Researcher: The target is a bacterial DUF4911 domain-containing protein: METTKKYFHVDHRDISYIKFIIEAYEGLAVMTTVDRGRGVVEMNIAPGCENEVDLILQDLKKDLLIEPVNQF

The starting binder is a nanobody: QVQLVETGGGLVQAGGSLRLSCAASGNTSDINSYGWFRQAPGKQRELVAAILEDGSERYADSVKGRFTISRDNTKGSVYLQMNSLKPEDTAVYYCAAKEIDENDKSTIYWGRGTQVTVSS

In silico complex, binder last:
């Protein structure tokens, strides 16, 4: 069973904060920085956890720039 | 490679205060961010406060105005000042440290936790 990969543009100053929050929910997802300067991150989401990760991200978007990357 | 030890937990009455300390040891030169998390029985671990690589502070809404994260770079210590404590703050509190991001990966280190119990 494969993870789901999603890509986002974020403010590069928020990468550490978003990573802390996402990975504190044990077993949901791992976030990897693809391009720190441009603020591109990869989210590797565990199978069956896509909706929970989306809820977390929607809450974060209230205060932070988090936009999906259309190419993926 | 990095060890984190939390101290300062305990039993306190509602309305009281506690100060948690987190001592970081080992190869801490690559650590750029610290956070405090908590986990109550039967709940998922949640962020309480973070101090980021640029020095900015972030707080969960439930603790804003009551908790303050701080860092002493010379001692490698991180603190959480907790004021106006409520029974809902009862949890195991964990210190976390994050390495500087590289394009492929970074590591988060976790402490063993310290119990905070707030009685009504």
């Amino acid at each position: 069973m494969e993870t789901t990969k999603k890509y986002f543009h974020v403010d590069h100053r928020d990468i550490s904060y978003i990573k802390f929050i996402i990975e504190a929910y044990e077993g949901l997802a791992v976030m990897t920085t693809v391009d720190r300067g441009r603020g591109v991150v990869e989210m590797n989401i565990a199978p069956g956890c896509e909706n929970e990760v989306d809820l977390i991200l929607q809450d974060l978007k209230k205060d932070l720039l988090i936009e999906p990357v259309n190419q993926f | 490679q990095v060890q984190l030890v939390e101290t300062g937990g305990g039993l306190v009455q509602a309305g009281g205060s506690l100060r948690l300390s987190c001592a970081a040891s080992g190869n801490t030169s690559d650590i750029n961010s610290y956070g405090w998390f908590r986990q109550a029985p039967g709940k998922q671990r949640e962020l309480v406060a973070a101090i980021l690589e640029d020095g900015s502070e972030r707080y969960a809404d439930s603790v804003k105005g009551r908790f303050t994260i701080s860092r002493d770079n010379t001692k490698g210590s991180v603190y959480l000042q907790m004021n106006s404590l409520k029974p809902e703050d009862t949890a195991v509190y964990y210190c976390a440290a994050k390495e500087i991001d590289e394009n492929d990966k970074s590591t988060i280190y976790w402490g063993r936790g310290t119990q905070v119990t707030v009685s009504s």

Where do they meet?

Modeller: Mainly along a target helix. Numbering each chain sequentially, without an antibody scheme, binder S33, F37, A96, K98 and I108 surround target F20, while binder L47, L52 and R58 cover target Y17. Binder R58 also forms a salt bridge with target D14. These structures and all the binding effects, however plausible, are computed rather than measured.

Researcher: With that as the template, what do A50S, L52I and R58Y do in CDR2?

Modeller: The mutant ranks far lower. All three positions lie by target Y17, though A50 only grazes it. No reliable pose emerges, so the new contacts and the responsible edit are unknown.

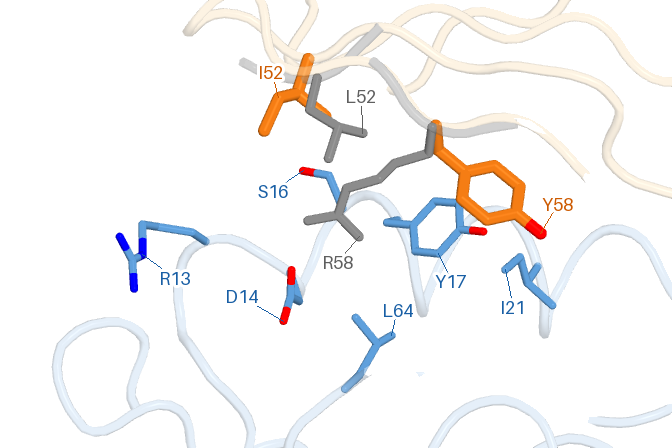
R58Y and L52I overlaid on the template's pose near target D14 and Y17, with old side chains gray, new ones orange and target residues blue. The close-ups each come from a single predicted structure, whose polar contacts are dashed; some don't hold up in repeat predictions, and the text doesn't count them.

Researcher: And Y34W, A96W and D104Q?

Modeller: Far inferior by the score, with no dependable pose. Binder A96 sits against target F20, so tryptophan may crowd that ring, though the other edits could contribute.

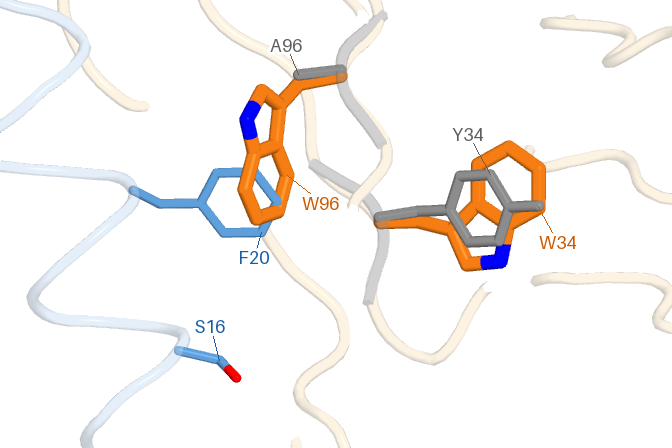
A96W and Y34W overlaid on the template's pose beside target S16 and F20.

Researcher: What about Y34A with R58K?

Modeller: It ranks lower. Lysine keeps the charge that pairs with target D14, while alanine removes a CDR1 ring that only brushes target F20. The pose is uncertain, and contacts don't explain the drop.

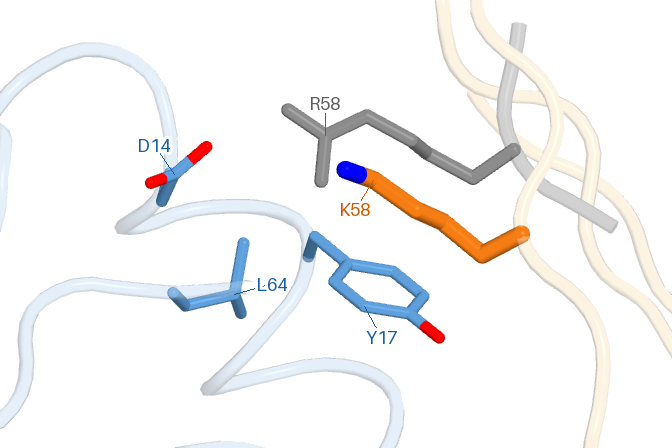
R58K with target D14, Y17 and L64.

Researcher: Y34I, L52F and N103S?

Modeller: This mutant also ranks lower and cannot be placed reliably. Phenylalanine may fit against target Y17 less easily than leucine; the other positions have only marginal contacts to lose.

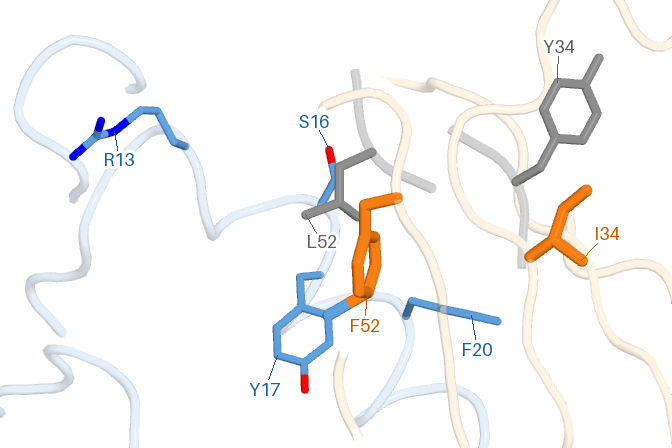
L52F and Y34I with target S16, Y17 and F20.

Researcher: How does N103S with I108F fare?

Modeller: It ranks far higher and becomes the template. In CDR3, F108 keeps isoleucine's contacts with target F20 and E23 and adds A24, while binder S103 makes no lasting contact. The pose shifts: binder L52 gains target S16 and F20, binder S106 gains a backbone hydrogen bond to target E23, and binder Q44 loses its bond to target E52. The broad ring plausibly covers the helix better, but neither edit is isolated.

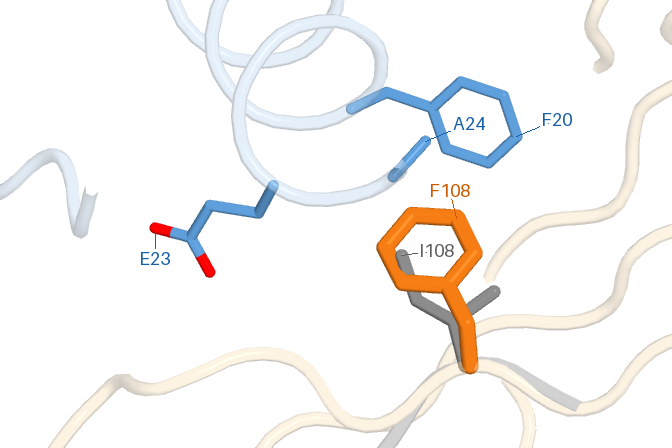
I108F with target F20, E23 and A24, the old binder overlaid on the new pose.

Researcher: What follows from R58D, D104W and F108P?

Modeller: The result is inferior by the score. The pose changes, without the salt bridges to target D14 and K19. Binder W104 lies against target Y25, E52, L55 and I56, and binder P108 moves to target Y17 and I21. That new packing apparently fails to compensate.

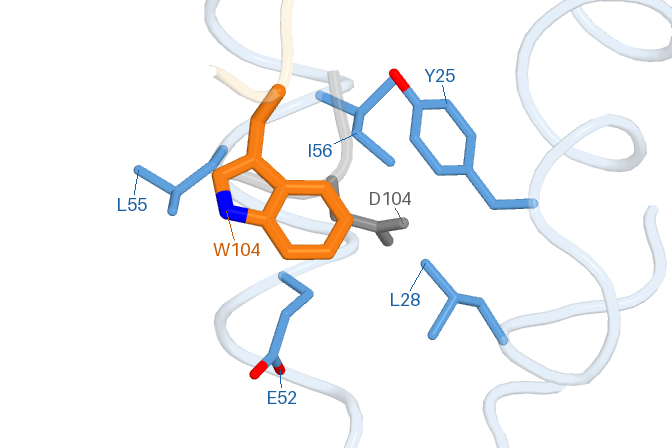
D104W with target Y25, E52, L55 and I56, the old binder overlaid on the new pose.

Researcher: Y34N and L52I?

Modeller: They rank about level, so the template stays. Isoleucine covers target S16, Y17 and F20 as leucine does, and binder position 34 still only skims F20.

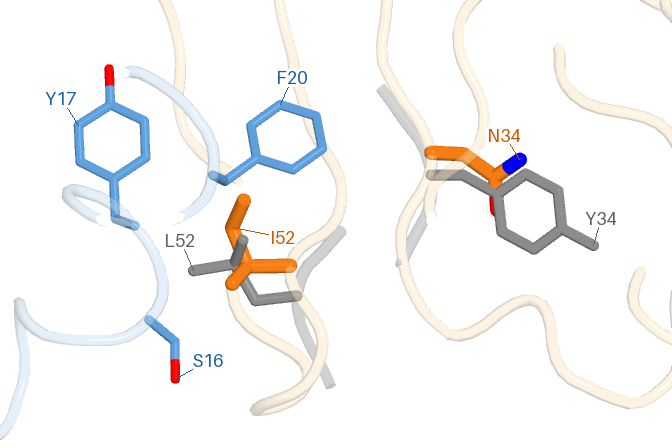
L52I and Y34N with target S16, Y17 and F20.

Researcher: What of R58F, S106N and F108Y?

Modeller: That mutant ranks far lower, without a trustworthy pose. Asparagine may disturb serine's hydrogen bonding to target E23, and tyrosine's hydroxyl may suit the patch around target F20 and A24 poorly. Phenylalanine's side chain cannot hydrogen-bond to target D14.

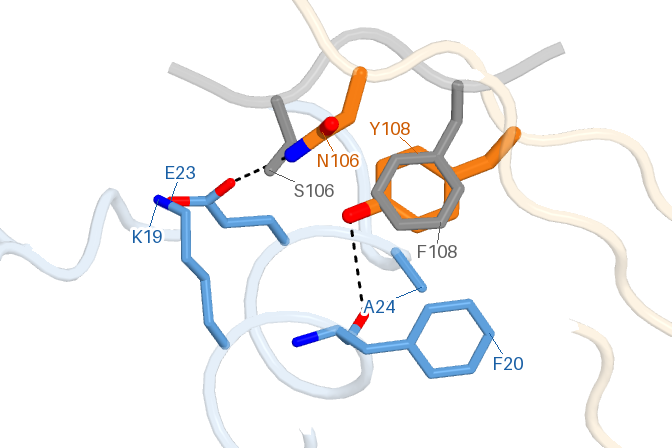
F108Y and S106N with target F20, E23 and A24.

Researcher: Y34F, R58P and F108I?

Modeller: Far inferior by the score, and the pose is unresolved. Restoring isoleucine gives up the ring against target F20 and A24, while proline removes target D14's partner and may distort CDR2.

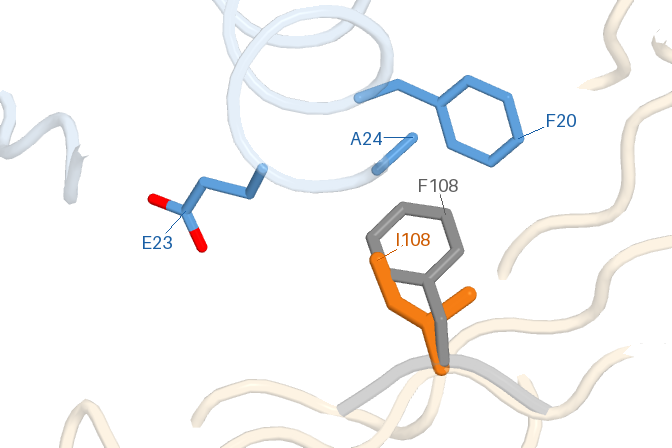
F108I overlaid on the template's pose beside target F20, E23 and A24.

Researcher: How about L52R, D104S and S106H?

Modeller: They rank far lower, with no settled placement. Possible costs include a charge against target Y17 and F20, a lost salt bridge to target K19, and extra bulk beside target E23.

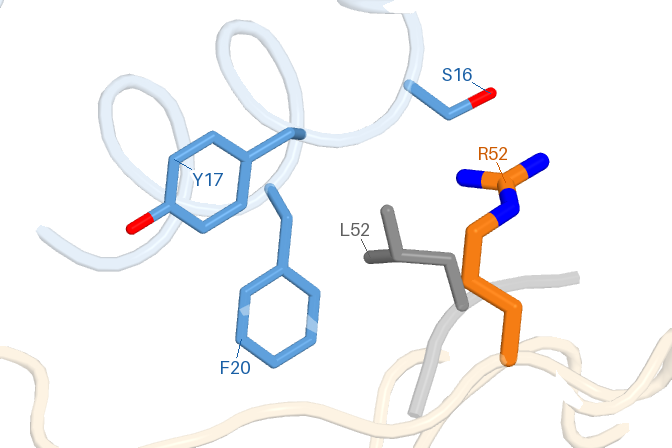
L52R overlaid on the template's pose beside target S16, Y17 and F20.

Researcher: And Y59H, S106V and F108M?

Modeller: Again the mutant ranks far lower. Valine lacks the hydroxyl that bonds to target E23, and methionine replaces the flat ring on target F20. Either could matter, but no credible pose shows which.

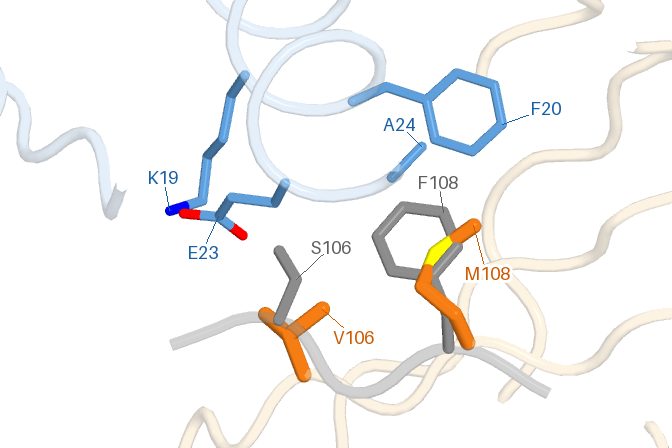
F108M and S106V with target F20, E23 and A24.

Researcher: What do L52V, K98Q and D104N do?

Modeller: This mutant is superior by the score and becomes the template. Binder N104 gives up the salt bridge to target K19 but keeps the backbone hydrogen bond, adding bonds to target T32 and the M31 backbone. An amide can donate as well as accept hydrogen bonds, which may suit that strand. Binder V52 retains target S16 and Y17 but leaves F20, which binder Q98 still touches. The credit belongs to the combination.

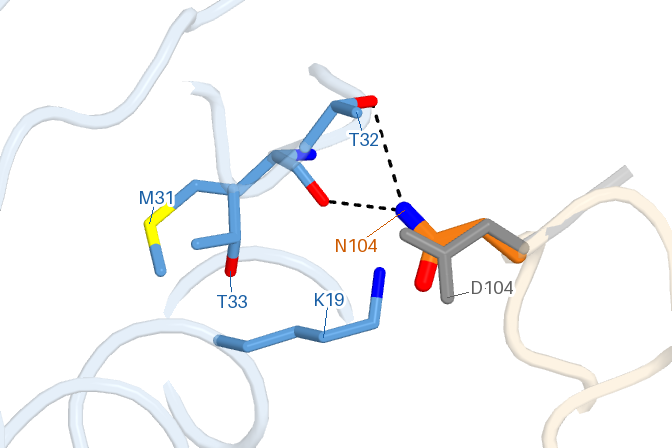
D104N with target K19, M31, T32 and T33.

Researcher: V52T, N104A and F108M?

Modeller: Far inferior by the score. Threonine preserves valine's contacts, but alanine loses the hydrogen bonds to target K19, M31 and T32. Methionine holds target F20 and A24 but not E23, which also loses its packing and backbone bond with binder S106. New packing by binder A50 and A96 on target Y17 and F20, respectively, seems insufficient.

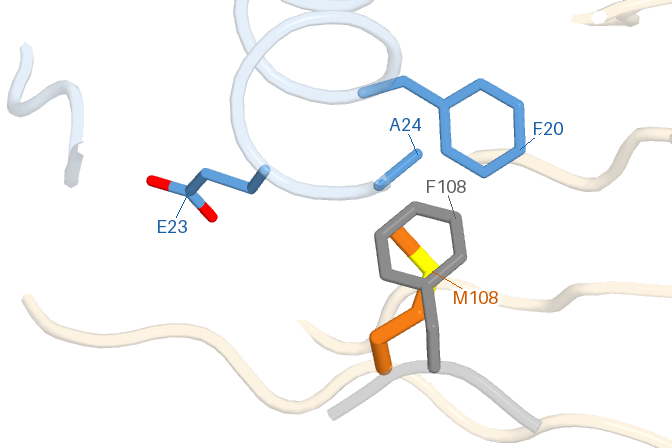
F108M with target F20, E23 and A24.

Researcher: What about G35K, R58L and I100V?

Modeller: They rank far lower, leaving the pose in doubt. Lysine may not fit where glycine borders target F20, leucine cannot reproduce arginine's polar contacts with target R13 and D14, and valine shortens the side chain against target K19.

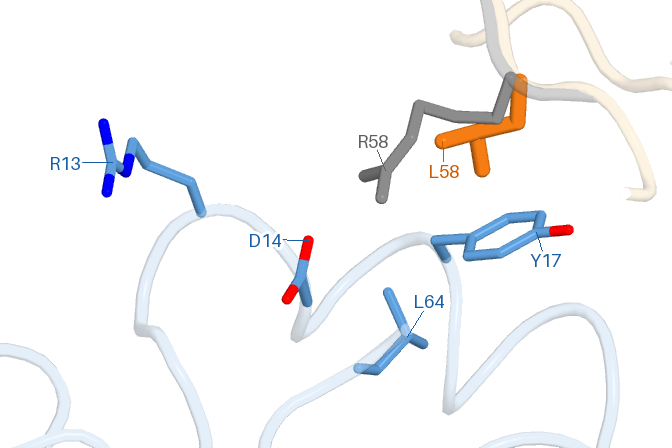
R58L overlaid on the template's pose beside target R13, D14 and Y17.

Researcher: R58M, Q98Y and N104F?

Modeller: By the score, far inferior, with no convincing pose. Nonpolar side chains replace the hydrogen-bonding ones facing target D14 and T32, a plausible cost, and tyrosine may crowd target F20.

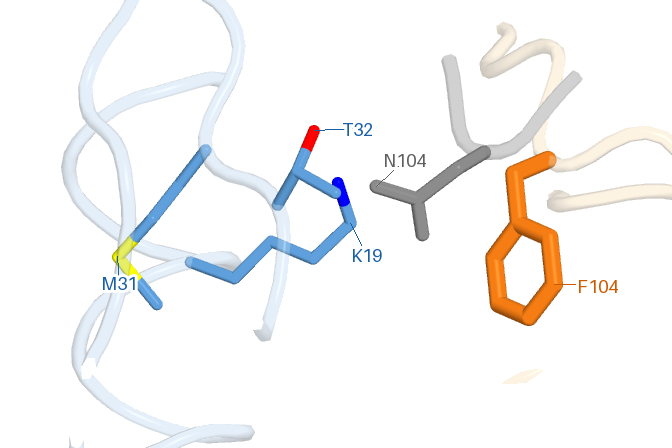
N104F overlaid on the template's pose beside target K19, M31 and T32.

Researcher: G35R with F108G?

Modeller: That pair ranks far lower. Its placement is unclear, but both edits border target F20: one adds bulk where there may be no room, and the other strips away a packing ring.

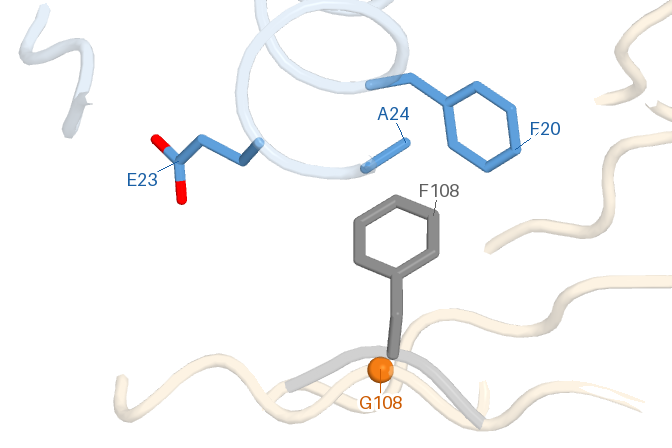
F108G overlaid on the template's pose beside target F20, E23 and A24.

Researcher: How do S33N, R58Y and N104D fare?

Modeller: The mutant ranks higher and becomes the template. Binder Y58 trades the salt bridge to target D14 for a hydrogen bond, still bonding to the target R13 backbone and resting on Y17. Binder N33 stays on target F20. Binder D104 keeps its backbone bond to target K19, exchanging bonds to target M31 and T32 for T32 packing and a bond to the T33 backbone.

Elsewhere, binder K64 pairs with target D63 and binder A50 meets target Y17, while binder L47 leaves target F20 and binder S106 loses some contact with target E23. R58Y also appears in a far lower-ranking mutant, so its neighbours probably matter.

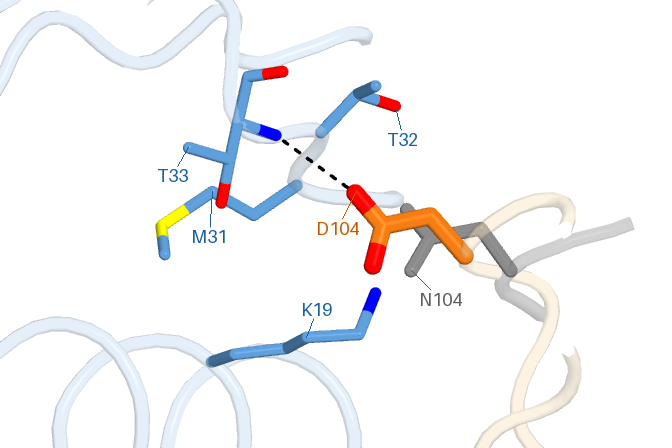
N104D with target K19, M31, T32 and T33.

Researcher: Which design is best overall?

Modeller: That one, carrying S33N, L52V, R58Y, K98Q, N103S and I108F, with position 104 back to aspartate. It ranks far higher than the start, with a confidently predicted interface: QVQLVETGGGLVQAGGSLRLSCAASGNTSDINNYGWFRQAPGKQRELVAAIVEDGSEYYADSVKGRFTISRDNTKGSVYLQMNSLKPEDTAVYYCAAQEIDESDKSTFYWGRGTQVTVSS

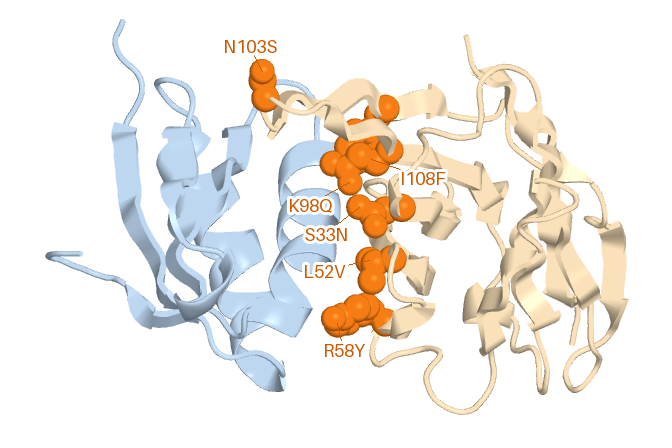
The final complex, with the target pale blue, the binder pale orange and side chains that differ from the start as orange spheres.

Researcher: So what does this target want from a binder?

Modeller: The predictions favor nonpolar cover for its helix, edged with hydrogen bonds. That means phenylalanine at binder 108 over target F20 and A24, supported by framework F37 and W110, and a modest aliphatic side chain at binder 52 against target Y17. Binder 58 does best when it both covers Y17 and bonds to target D14, as tyrosine or arginine can. In CDR3, they favor aspartate or asparagine at 104 for target K19 and the nearby strand, and serine at 106 for target E23.

They disfavor bulk at binder 35 and 96, charge at 52, nonpolar side chains at 58 and 104, and replacing F108. Because every mutant combines edits, each preference remains an inference.